Q: An arginine sits in a loop of this lysine-rich site on a Pasteurellaceae tail fiber assembly protein. The target sequence is: MTINFDNNGFALESGEITVYTTDHNGIFRQKTTEYVSEGGSLAAGSYFDAPPKAKKGFVIRRQKHGWDYLADNRGMYYDTETGAPVEHTEFGELPQNLTPIAPLTEPCKWNGETWVKDEEKQPHF

The starting minibinder is: NFKKPLKDMNEEELIDEMVEIWQDYGVNYPKLEPALLEFVKEVGDREISRKVAEEVAGYIPFEQRVGFLLAFLKVMAQ

How do the two meet?

A: The structures are computed, and every effect on binding is a judgment from a model's assessment of the interface, not a measurement. That arginine, target R74, pairs with binder E63. Binder D16, D24 and E55 form salt bridges with target K53, K31 and K56, while binder Q23 and Y59 lie against the target's loop from P52 to K56. Each variant is built on the best design so far, the template, and compared with it.

Q: What does E63Q do?

A: Computed binding goes down. E63, in the binder's fifth helix, forms the salt bridge to target R74, and the variant has no reliable pose. Glutamine is similar in size but neutral, which suggests that the charge matters.

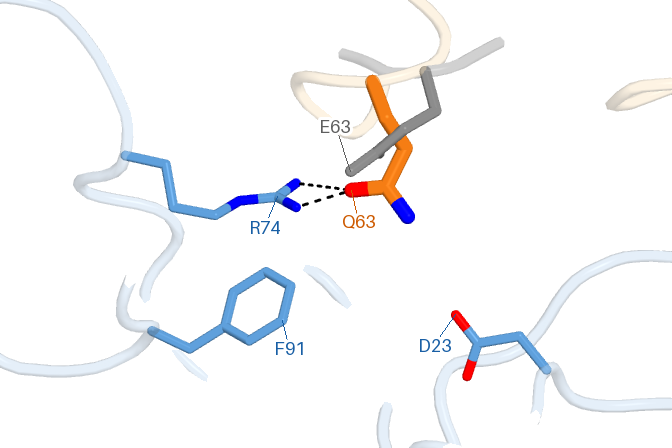
E63Q near target D23, R74 and F91, with the old side chain gray, the new one orange and target residues blue. The close-ups each come from a single predicted structure, whose polar contacts are dashed; the text follows the consensus of the predictions, so the two can differ.

Q: And N28H?

A: It underperforms in silico. Binder N28 lies in a loop and only grazes target Q30. With histidine, the model cannot place the binder with confidence, and so faint an original contact does not explain why.

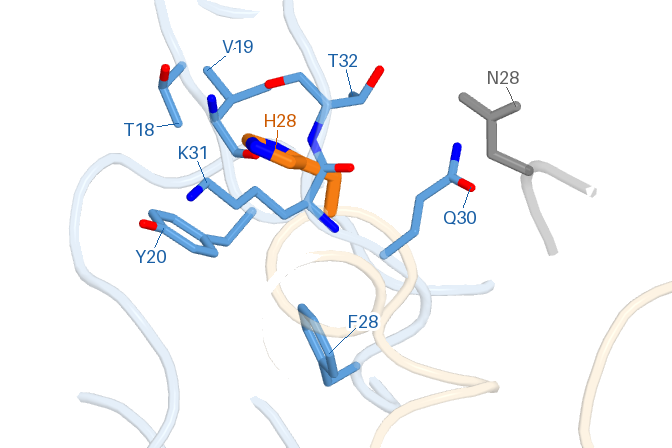
N28H with target F28, Q30 and K31 among the surrounding residues.

Q: What about V27I, next door?

A: The modelled interface deteriorates sharply. Binder V27 just brushes target R29 and Q30, and no dependable pose emerges with isoleucine. The loop may have little room for a longer branched side chain.

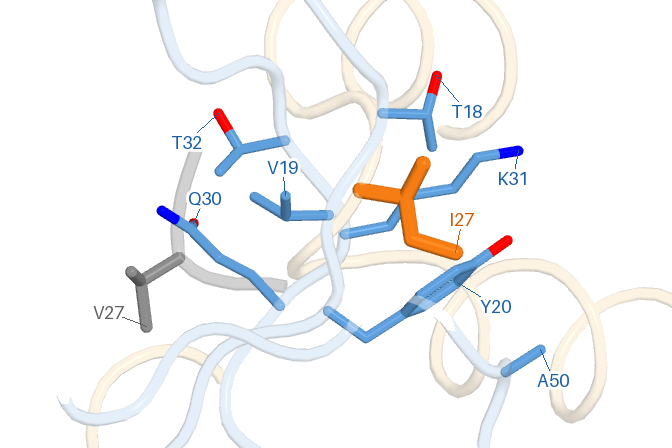
V27I near target Y20, Q30 and K31.

Q: How does D16V fare?

A: Predicted binding is reduced. D16, in the binder's second helix, rests against target K53 and forms a salt bridge with it. Valine cannot pair with that charge, a likely reason the binder's placement becomes uncertain.

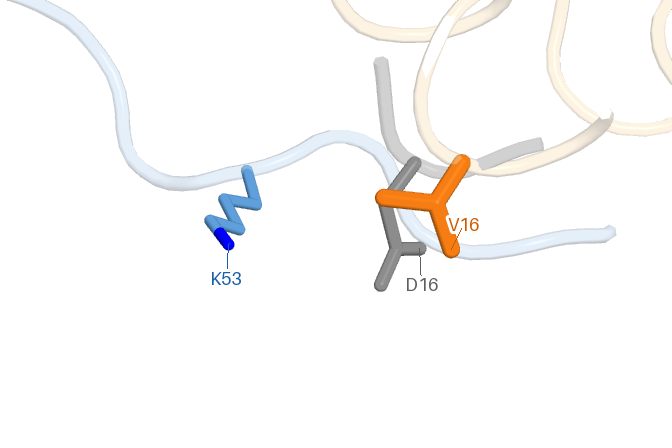
D16V beside target K53.

Q: What happens with Q23I?

A: It is predicted to destabilize the complex severely. Binder Q23, also in the second helix, hydrogen-bonds to the backbone of target P52 and A54 and lies against K53 and A54. Isoleucine has no polar group to make those bonds, and no convincing pose remains.

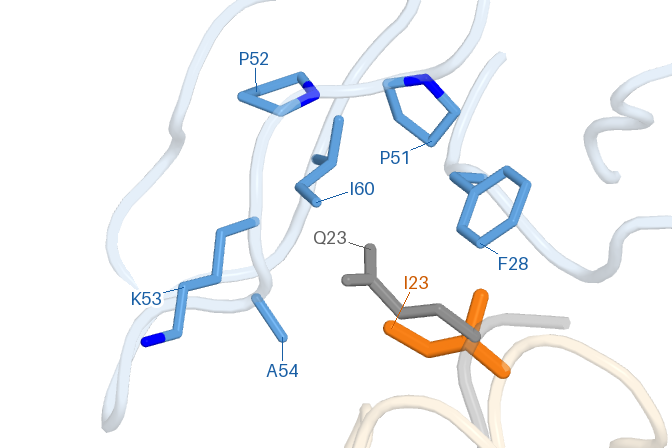
Q23I with target P52, K53 and A54.

Q: And Q23R?

A: Computed binding falls steeply, again with no trustworthy pose. Arginine can donate hydrogen bonds, but it is longer and brings a positive charge near target K53. The backbone here seems to need the reach and geometry of glutamine's amide, which can both donate and accept.

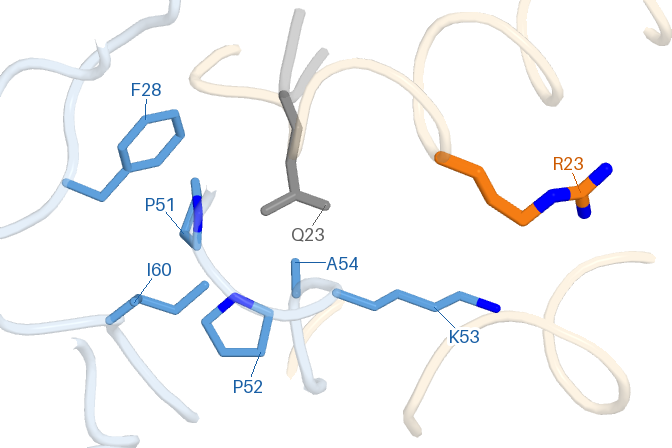
Q23R with target P52, K53 and A54.

Q: What does V19I+V27I give?

A: It underperforms badly in silico. Binder V19, in the second helix, makes only glancing contact with target A54, and the variant's pose is unresolved. V27I alone already causes a large predicted loss, so the effect of V19I cannot be read.

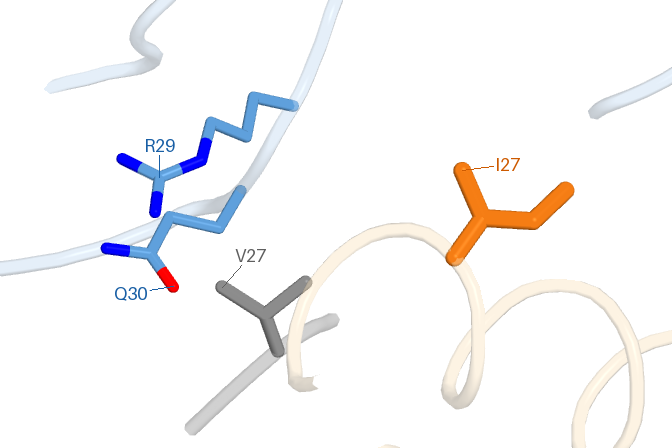
V27I, from V19I+V27I, beside target R29 and Q30.

Q: How about Y59K?

A: Predicted binding is greatly reduced. Y59, in the binder's fourth helix, lies across target A54, K55 and K56. Lysine gives up the broad ring and adds positive charge beside two target lysines, and either could explain why the model finds no firm pose.

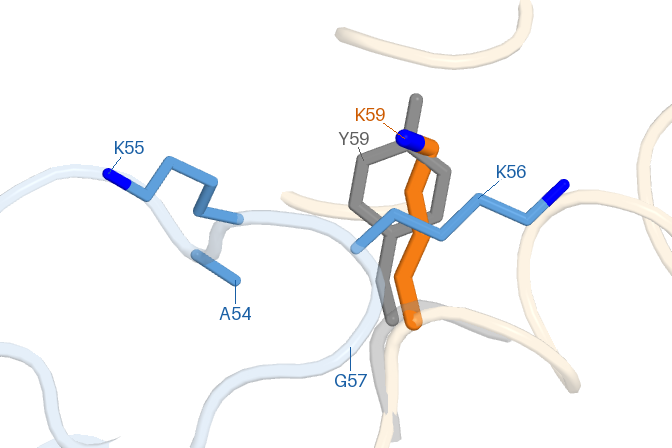
Y59K against target A54, K55, K56 and G57.

Q: What does E63D do?

A: The modelled interface improves, and this variant becomes the template. Binder D63 keeps the salt bridge with target R74 and also packs against it, despite coming near the like charge of target D23. Its binder neighbor F62 gains a backbone hydrogen bond to target D72 and settles against R74 and G75. The shorter acid plausibly draws this helix closer.

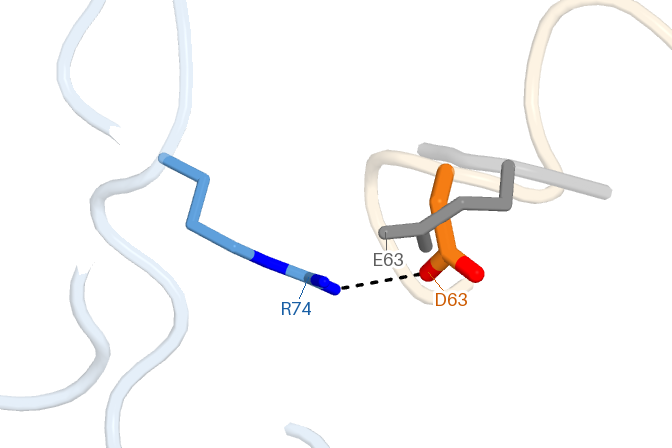
E63D beside target R74.

Q: What comes of I48L+F62Y?

A: The pair outperforms the template in silico and is carried forward. Binder position 48, in the fourth helix, has no lasting target contact with either side chain. Y62 keeps the contacts of F62: the backbone hydrogen bond to target D72 and the packing on R74 and G75. These unchanged contacts do not explain the gain, and neither replacement can be credited alone.

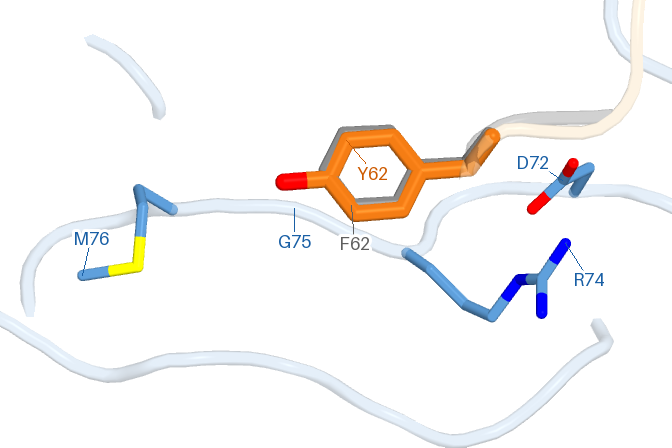
F62Y with target D72, R74, G75 and M76.

Q: And V27P?

A: It is predicted to stabilize the complex, so it joins the template. By now binder V27 rests on target R29 and Q30, whereas P27 rests on Q30 alone. Proline is compact and restricts the backbone, so it may hold the loop in a suitable shape without the extra reach of isoleucine.

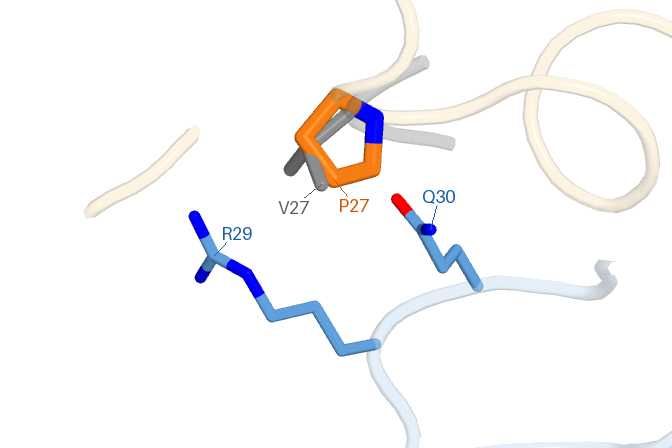
V27P beside target R29 and Q30.

Q: What is the effect of E55S?

A: Predicted binding is essentially unchanged, and the template keeps E55. Serine at this position in the binder's fourth helix loses the salt bridge to target K56 and makes no steady contact in its place. That charge pair appears dispensable, perhaps because water competes well for it.

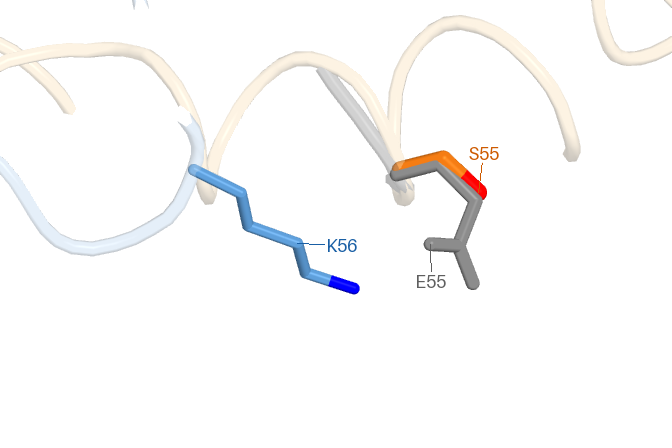
E55S beside target K56.

Q: What about Y59P+D63Q?

A: Computed binding drops a long way, and no pose is credible. The variant removes both the ring lying on target A54, K55 and K56 and the acid paired with target R74. Proline may also distort the binder's fourth helix. The contributions cannot be separated, though the earlier Y59K and E63Q each underperform in silico.

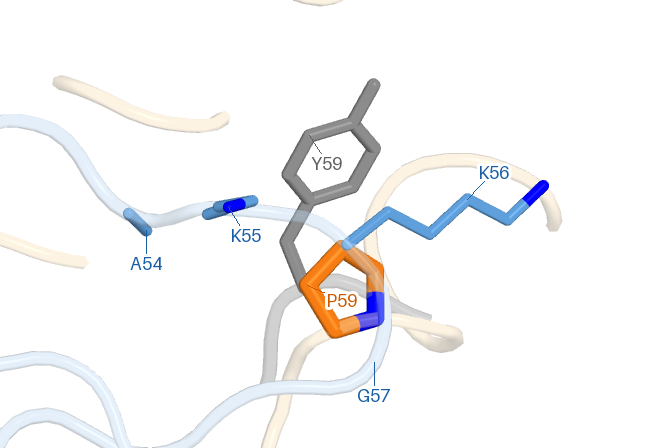
Y59P, from Y59P+D63Q, near target A54, K55, K56 and G57.

Q: How does Q23P+N28L turn out?

A: The modelled interface deteriorates greatly. Binder P23 loses glutamine's hydrogen bonds to target P52 and A54, and instead touches target F28 and makes a backbone-to-backbone hydrogen bond with K31. Binder L28 leans on target Q30, while the salt bridge from binder D16 to target K53 disappears. The second helix seems to shift, which fits the other Q23 results, though N28L may share responsibility.

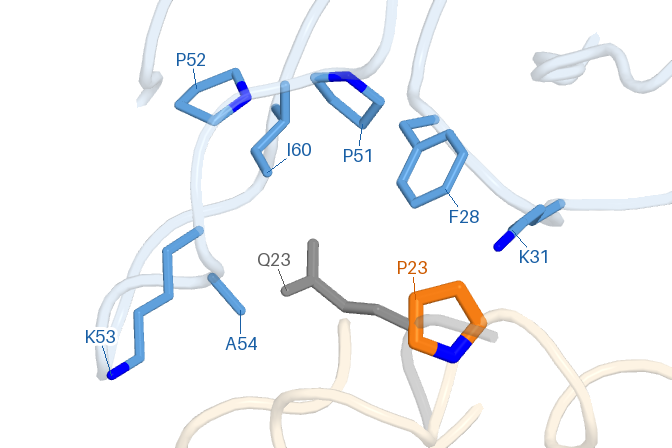
Q23P with target F28, K31, P52, K53 and A54.

Q: And Y62Q+D63G?

A: This variant underperforms in silico. Binder Q62 hydrogen-bonds to target D72 and the backbone of R74 and packs against both residues, but the contact with G75 is gone. Binder G63 has no stable contact, so the R74 salt bridge is lost too. The new polar contacts apparently do not make up for the ring and the acid together.

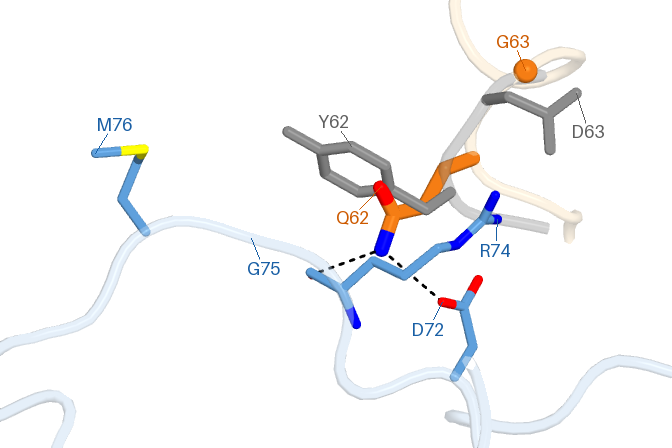
Y62Q+D63G with target D72, R74, G75 and M76.

Q: What does D24E do?

A: Computed binding holds about level, so the template retains D24. At this position in the binder's second helix, glutamate preserves the salt bridge with target K31 and adds some packing against it. The flexible lysine can presumably meet an acid of either length.

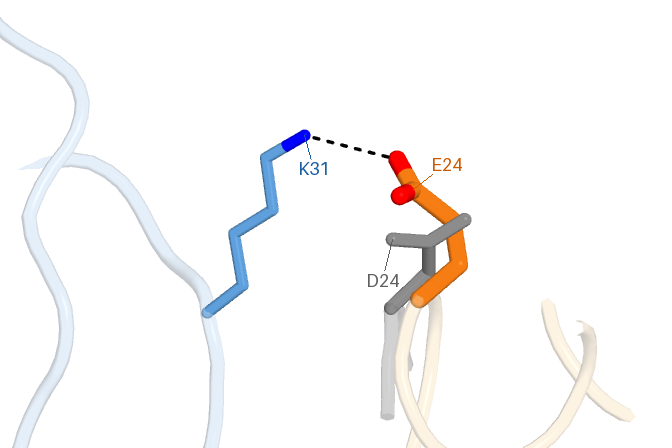
D24E beside target K31.

Q: Which design comes out best overall?

A: The one carrying V27P+I48L+F62Y+E63D. It far outperforms the starting design in silico, and its interface is predicted with confidence. Its sequence is: NFKKPLKDMNEEELIDEMVEIWQDYGPNYPKLEPALLEFVKEVGDRELSRKVAEEVAGYIPYDQRVGFLLAFLKVMAQ

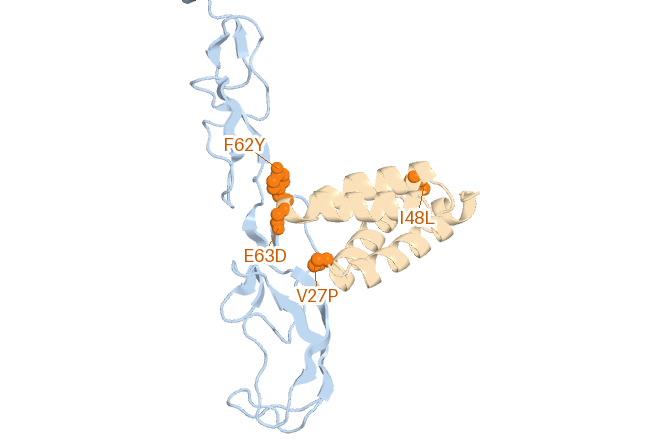
The final complex, with the target pale blue, the binder pale orange and the side chains that differ from the start as orange spheres.

Q: What does this target want from a binder?

A: The predictions favor glutamine at binder position 23, bonding to the backbone of target P52 and A54, and a tyrosine ring at 59, lying across target A54 to K56. They favor an acid at 16 for target K53 and another at 63 for target R74, where aspartate is preferred to glutamate. Beside it, an aromatic residue at 62 covers target R74 and G75, with tyrosine favored in combination with L48. Proline suits binder position 27, against target Q30. Binder G58, bonded backbone to backbone with target G57, and binder P61, resting on target V59, complete the interface, though neither is varied.

There is latitude at binder position 24, where either acid serves, and at 55, where serine does about as well as glutamate. The predictions argue against replacing Q23 or Y59, removing the charge at 16 or 63, placing isoleucine at 27 or histidine at 28, and pointing positive side chains at the target's lysine-rich loop.